# Varying a nanobody against an MmcQ/YjbR family protein

Our target is a DNA-binding protein of the MmcQ/YjbR family. The site is mostly helical: one stretch is rich in acidic residues, and another mixes small, hydrophobic and charged side chains.

Here is the target: MTVDDFRRIALSLEGAEEGSHMGAVDFRVGGRIFATLASAREGYGNLMLTPEQQRDFVEEAPDLFLAIKGGWGRMGATHIRLAAVQEDVLAGALRAAWKTGLEKSKRSGQAKTKKKKPLHG

And here is our starting nanobody: QLQLVESGGGLVQAGGSMRLSCAASRNIILAIFGWHRQAPGKQRELVAKIKNRRTSYADSVKGRFTISRDNTKNTVYLQMNSLKVEDTAVYYCAAELYAEDGVYWGQGTQVTVSS

Co-folded model of the target and the binder:
Amino acid sequence: MTVDDFRRIALSLEGAEEGSHMGAVDFRVGGRIFATLASAREGYGNLMLTPEQQRDFVEEAPDLFLAIKGGWGRMGATHIRLAAVQEDVLAGALRAAWKTGLEKSKRSGQAKTKKKKPLHG
Amino acid sequence: QLQLVESGGGLVQAGGSMRLSCAASRNIILAIFGWHRQAPGKQRELVAKIKNRRTSYADSVKGRFTISRDNTKNTVYLQMNSLKVEDTAVYYCAAELYAEDGVYWGQGTQVTVSS
């Protein structure tokens, strides 16, 4: 798959918007980045997964997925090898990242609402 | 959009073996698969589950049933050994996708174990 394929599939997801940060293309849903092309020169797309999803994806397909080094990787940020991945797998992985981003945007709103409630009477 | 088709069911004598197959309509290496069964008049129950390389089984089938997956064929299997009359049921393949809420179900395959 190519960088253009990654972009096309990311933007096909409901509510997905293209943006940029520090000169790299990113993709957002509900204001949260779910994917980027910041590592495209190294042949990677980047996916903002949970640590659990990252572990599962890397275990299932280590030739396609690897954790980004450092703190970003420990939080679930994951490279996908564009040259090796087939469209069905890329679409599924992007949709998983998108769903995670969408759920986090909803939970952040719910968490903010709960913090407005008194904690002790 | 995901379709699951079970096959391999039929009639088998108690003590016998049978292998069920579940073919998925597209490549979904990022999925959790399960086999469920429903005997007449009973609730559908989870029999076996596979997530990546990790498997789990209902107590009633441990040591007799084995779930496996062949990602190159988009197919999940249930190997059933030492079959008992109590194993008679319609067996359903199920898939959970990380990208979607809910569970995809096949239409089921009948397994009948005669004494």

Every structure and outcome you will see is computed, with no measurement to confirm it. Numbering is sequential along each chain rather than antibody-style, and swaps are always in the binder.

## 1. Arg26→Ser + Ile29→Phe + Arg54→Pro

We begin in CDR1, where Arg26 grazes the target's Asp88 and Ile29 rests against its Glu60. In CDR2, Arg54 forms a salt bridge with target Glu59, close to the like-charged Arg55.

This candidate is predicted to bind less tightly than the start. It has no reliable placement, so contacts cannot tell us which swap is responsible.

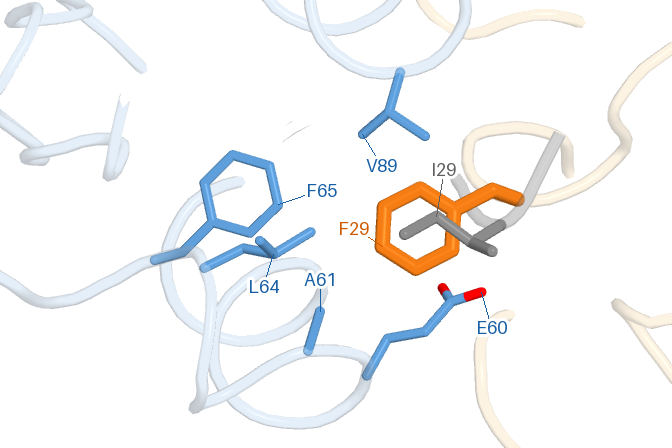
Ile29→Phe, with the old side chain gray, the new one orange, and target residues including Glu60 and Val89 blue. Here and below, any dashes link polar atoms that lie close in one sampled model; a bond that most other predictions lack is treated as absent in the text.

## 2. Lys51→Arg + Leu97→Pro + Asp101→Trp

Lys51, in CDR2, pairs with the target's Glu52 and Asp56. In CDR3, Leu97 makes no lasting contact, while Asp101 pairs with target Lys99 but sits near the negative Glu103.

These swaps are expected to raise affinity, and we carry all three forward. Trp101 lies against target Trp98, Lys99, Leu102 and Glu103, hydrogen-bonding to the last. Arg51 keeps the Asp56 bridge, Pro97 only brushes Lys99, and CDR3 gains backbone hydrogen bonds. Trading repulsion for a broad ring plausibly helps, though the swaps are not separated here.

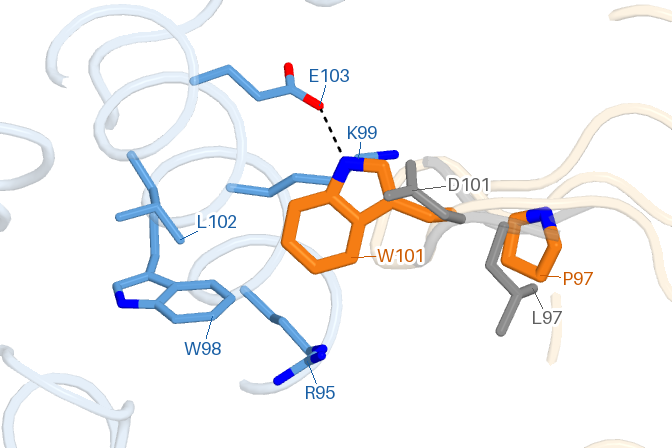
Asp101→Trp and Leu97→Pro beside target Trp98, Lys99, Leu102 and Glu103.

## 3. Ile29→His

In the best design so far, Ile29 touches target Glu60 and Val89.

What this swap produces is much weaker predicted binding. His29 keeps Val89 but leaves Glu60, and the binder's framework Asn71 loses its hydrogen bond to that glutamate. New polar contacts elsewhere apparently cannot compensate, so isoleucine may simply fit this spot better.

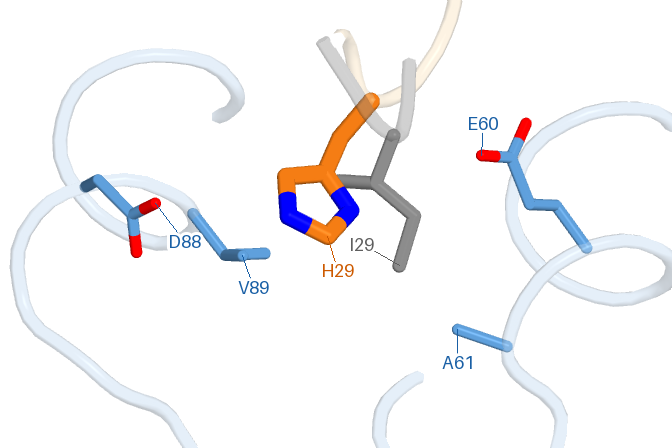
Ile29→His near target Glu60 and Val89.

## 4. Asn52→His + Arg54→Trp + Trp101→Lys

Asn52, in CDR2, hydrogen-bonds to target Asp56 and touches Glu59, the partner of binder Arg54. Trp101 covers the patch around target Leu102.

The modelled complex binds far less tightly than the best design so far, and its geometry is uncertain. Giving up both a salt bridge and the ring's packing is a likely cause.

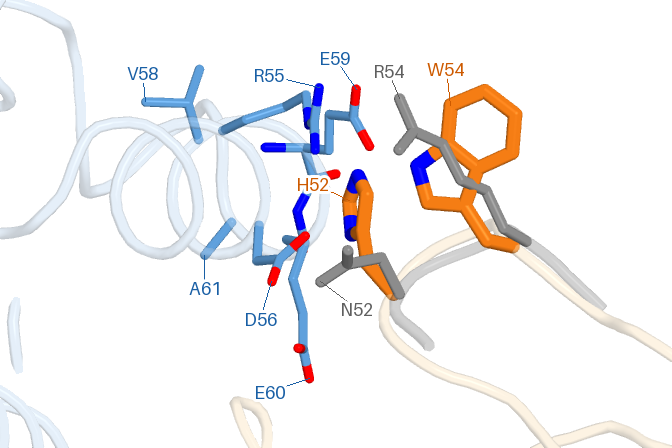
Asn52→His and Arg54→Trp, laid onto the earlier design's pose, near target Asp56 and Glu59.

## 5. Leu30→Met + Ala31→Arg + Trp101→Asn

Now consider Leu30, in CDR1, nestled against the target's hydrophobic Phe57, Phe65 and Ala93. Its neighbour Ala31 has no consistent partner, and Trp101 lies on its helical patch.

Together these swaps are expected to lower affinity sharply. No dependable arrangement emerges; disturbing two packing sites at once may be the problem.

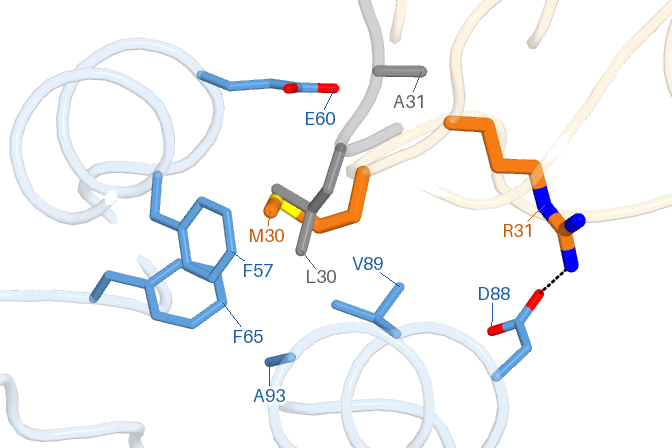
Leu30→Met and Ala31→Arg with target Phe57, Phe65 and Ala93.

## 6. Leu30→Arg + Arg51→Tyr

Again Leu30 starts against the target's phenylalanines, while Arg51 pairs with target Asp56.

What this pair produces is far weaker computed binding, with no clear docking. Presumably a charge is costly on that greasy surface, but a salt bridge is also removed.

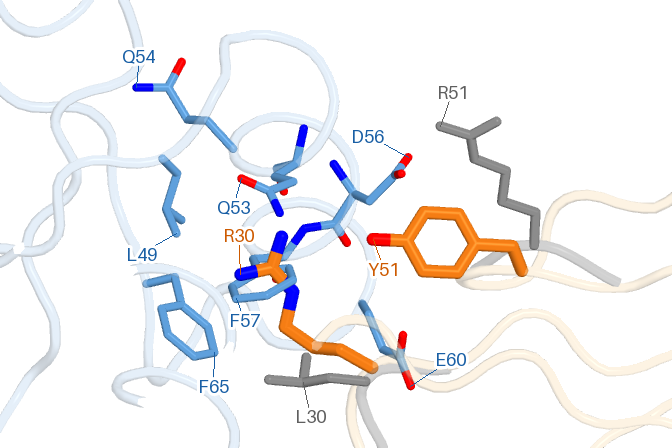
Leu30→Arg and Arg51→Tyr, overlaid on the earlier pose, with target Asp56, Phe57 and Phe65.

## 7. Arg51→Tyr + Tyr98→Leu

Both old residues engage target Asp56, Arg51 through charge and CDR3's Tyr98 through a hydrogen bond. Tyr98 also leans on target Phe57 and makes a backbone hydrogen bond with Lys99.

This candidate is predicted to bind much less tightly. Tyr51 hydrogen-bonds to Asp56, but Leu98 keeps only the backbone bond. The binder shifts, and its Leu30 leaves target Phe65 and Ala93, suggesting that the old pair helps position the whole interface.

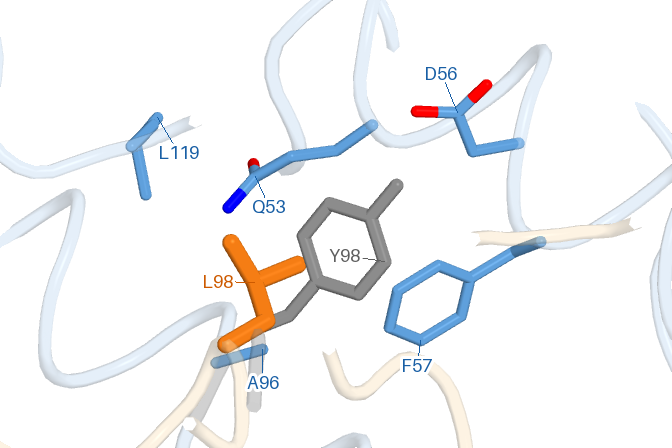
Tyr98→Leu near target Gln53, Asp56 and Phe57.

## 8. Arg53→Tyr + Arg54→Lys + Tyr98→Ile

Arg53, in CDR2, only skims target Glu59, Glu60 and Pro62. Arg54 bridges to Glu59, and Tyr98 holds target Asp56 and Phe57.

These swaps are expected to lower affinity greatly, and the binder finds no convincing position. Isoleucine's side chain cannot hydrogen-bond, which may matter, though the other swaps could contribute.

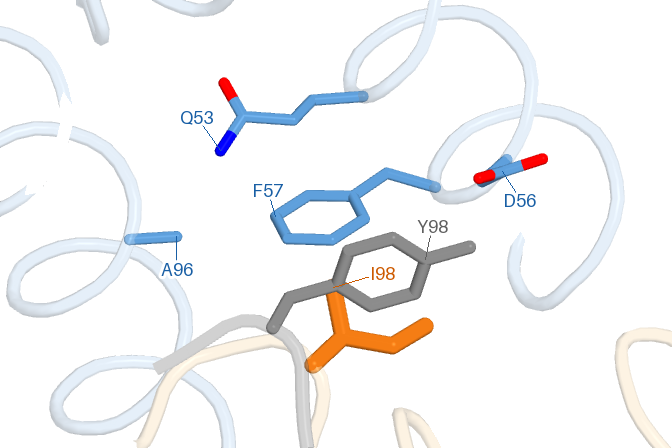
Tyr98→Ile beside target Asp56 and Phe57.

## 9. Tyr98→Phe

Here we remove just the hydroxyl from Tyr98, the residue that rests on target Phe57 and hydrogen-bonds to Asp56.

The result is much weaker predicted binding, without a trustworthy pose. Since the ring remains, we can infer that the hydroxyl matters, probably through its bond to Asp56.

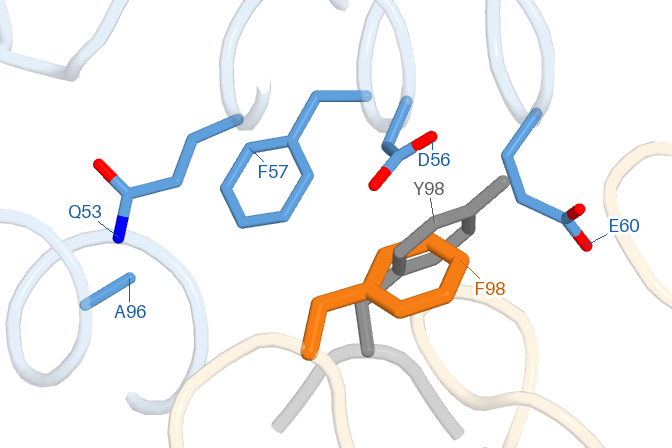
Tyr98→Phe with target Gln53, Asp56 and Phe57.

## 10. Arg51→Tyr + Ala99→Met

Arg51 pairs with target Asp56. Ala99, in CDR3, sits against target Gly92 and Arg95, with a backbone hydrogen bond to the latter.

The modelled complex binds far less tightly, and its contacts are unclear. Notice that every candidate with Tyr51 has fared badly, hinting that the positive charge is useful, although that swap never comes alone.

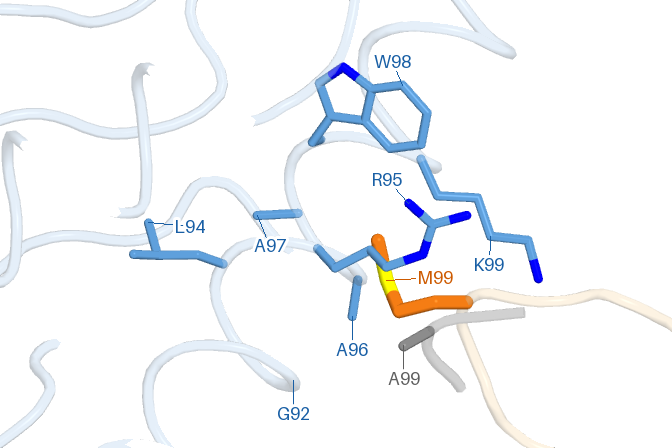
Ala99→Met, placed on the earlier pose, near target Gly92, Arg95 and Ala96.

## 11. Trp101→Asp

This restores the starting residue where Trp101 spans target Trp98, Lys99, Leu102 and Glu103.

The swap is expected to lower affinity steeply. Asp101 regains the Lys99 salt bridge but faces Glu103 again, and binder Tyr98 loses its hydrogen bonds. With this position isolated, the patch seems to prefer a large ring to a negative charge.

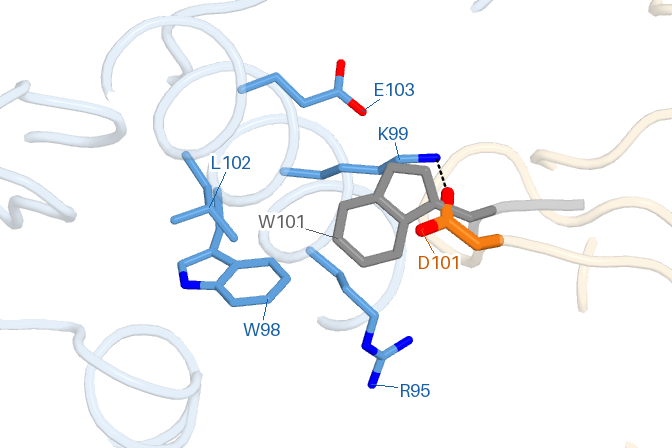
Trp101→Asp beside target Trp98, Lys99, Leu102 and Glu103.

## 12. Tyr98→Leu

Now leucine alone replaces Tyr98, the partner of target Asp56 and Phe57.

What this produces is far weaker computed binding and no settled placement. As with phenylalanine, hydrophobic bulk without a hydrogen-bond donor appears insufficient.

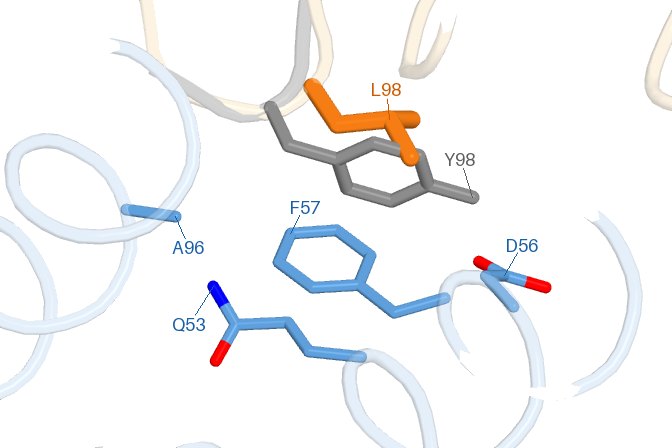
Tyr98→Leu with target Asp56, Phe57 and Ala96.

## 13. Ile29→Ala + Leu30→Tyr + Asn52→Tyr

Ile29 meets target Glu60 and Val89, Leu30 meets the phenylalanines, and Asn52 hydrogen-bonds to target Asp56.

This candidate is predicted to bind much less tightly. Without a reliable structure we can only speculate: alanine may leave a gap while the tyrosines crowd their sites.

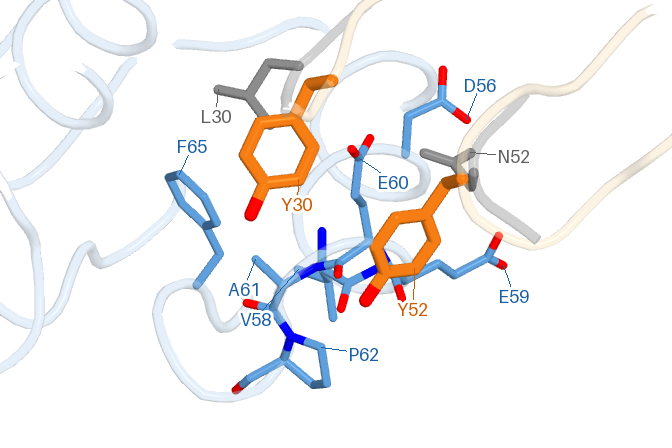
Leu30→Tyr and Asn52→Tyr, superimposed on the earlier pose, near target Asp56, Glu60 and Phe65.

## 14. Ala99→Tyr

Ala99 offers only a methyl side chain where it meets target Gly92 and Arg95.

This swap is expected to raise affinity, so we keep it. Tyr99 retains those contacts and the backbone bond, and also reaches target Ala96, although neighbouring binder residues shed some contacts. Small glycine and alanine on the target helix probably leave room for a flat ring.

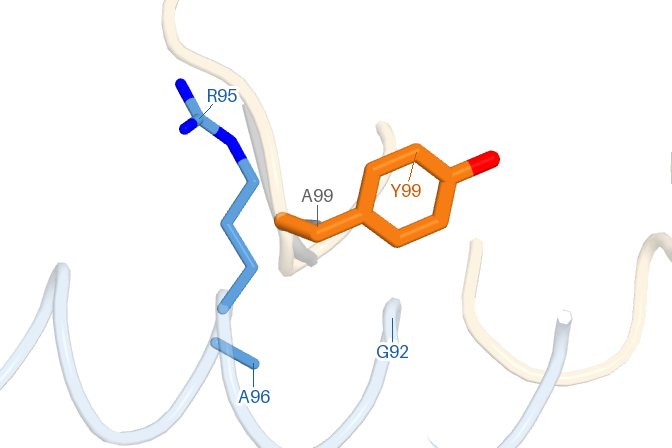
Ala99→Tyr beside target Gly92, Arg95 and Ala96.

## 15. Asn52→Ala + Tyr98→His

Both old residues hydrogen-bond to target Asp56, and Tyr98 also touches target Gln53 and Phe57.

What the pair produces is tighter predicted binding, and both swaps stay. His98 hydrogen-bonds to Asp56 and still meets Phe57, while Ala52 rests against Asp56. Histidine apparently supplies the ring-plus-donor combination that phenylalanine, leucine and isoleucine lack. The contacts do not clearly explain the gain, however, and neither swap can take sole credit.

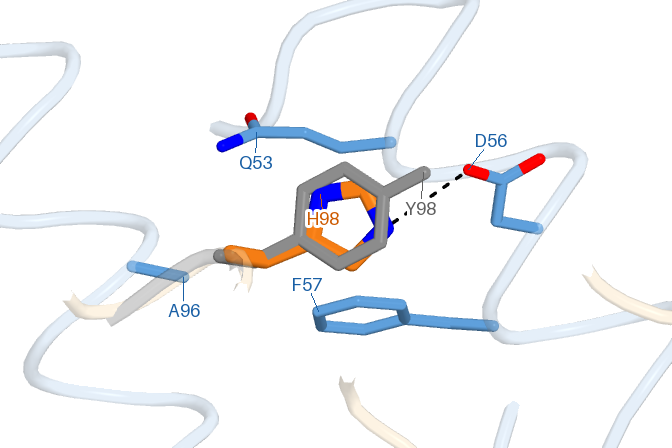
Tyr98→His near target Gln53, Asp56 and Phe57.

## 16. Arg54→Lys + Tyr99→Ile + Trp101→Tyr

Arg54 now bridges to target Asp56 and Glu59. Tyr99 and Trp101 lie along the target helix from Gly92 to Glu103.

The modelled complex binds far less tightly than the best design so far, with no well-defined arrangement. Smaller side chains may cover that helix poorly, and lysine may not reproduce arginine's bridging.

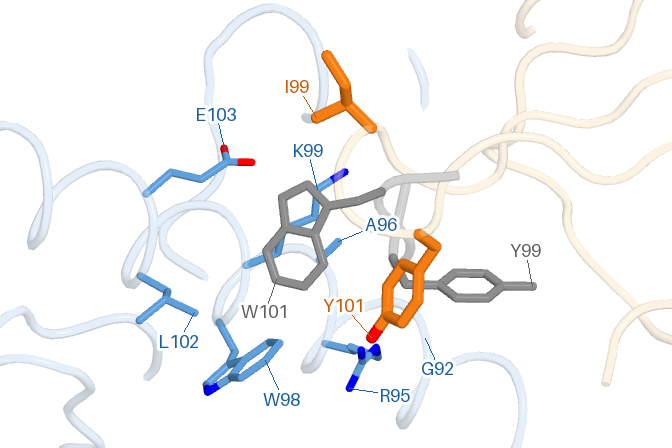
Trp101→Tyr and Tyr99→Ile, laid onto the earlier pose, with target Arg95, Trp98 and Lys99.

## 17. Arg54→Leu + Tyr99→Ile

Arg54 pairs with those same target acids, while Tyr99 covers target Gly92, Arg95 and Ala96.

These swaps are expected to lower affinity greatly, leaving the pose uncertain. The missing charge, the missing ring or both could be responsible.

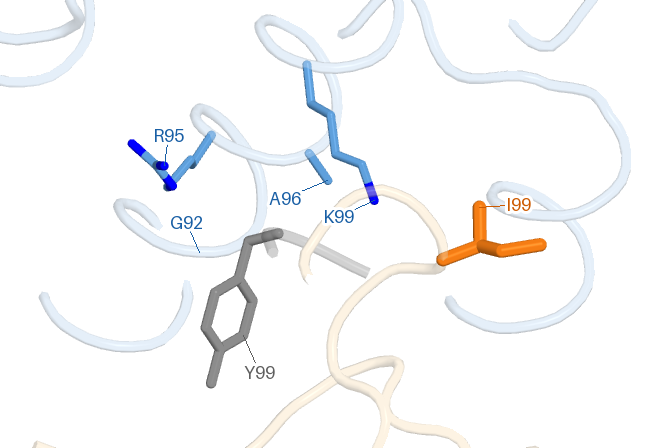
Tyr99→Ile, overlaid on the earlier pose, near target Gly92, Arg95 and Ala96.

## What this target wants

Our best design overall is candidate 15, predicted to bind far more tightly than the start, with a confidently modelled interface. It carries Lys51→Arg + Asn52→Ala + Leu97→Pro + Tyr98→His + Ala99→Tyr + Asp101→Trp.

Here is its sequence: QLQLVESGGGLVQAGGSMRLSCAASRNIILAIFGWHRQAPGKQRELVAKIRARRTSYADSVKGRFTISRDNTKNTVYLQMNSLKVEDTAVYYCAAEPHYEWGVYWGQGTQVTVSS

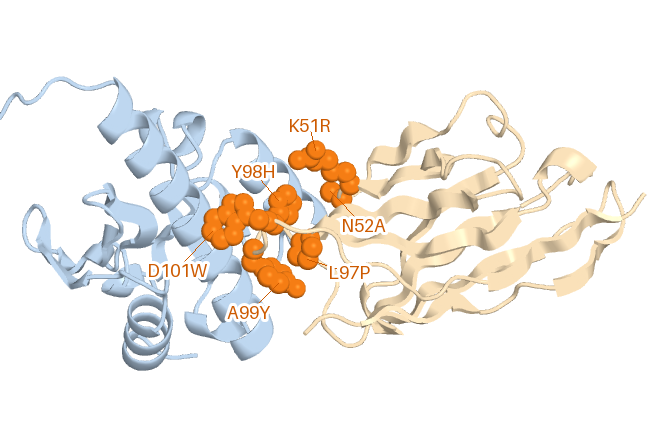
The final complex, with the target pale blue, the binder pale orange, and side chains that differ from the start as orange spheres.

So what should you take away? In CDR3, the predictions favor a hydrogen-bonding ring at 98 for target Asp56 and Phe57, tyrosine at 99 over target Gly92 and Ala96, and tryptophan at 101 beside target Trp98 and Leu102. Single swaps support each preference, as well as isoleucine at 29.

Less directly, they favor leucine at binder position 30 against the hydrophobic patch, and arginines at 51 and 54 facing the acidic helix, with a compact residue at 52. The binder's framework Arg69 and Asn71, never varied, hold target Glu60.

What they advise against is a purely hydrophobic side chain at 98, aspartate at 101 and histidine at 29. Judging only from combined swaps, you should also be wary of adding charge or bulk at 30, or removing the positive charges at 51 and 54.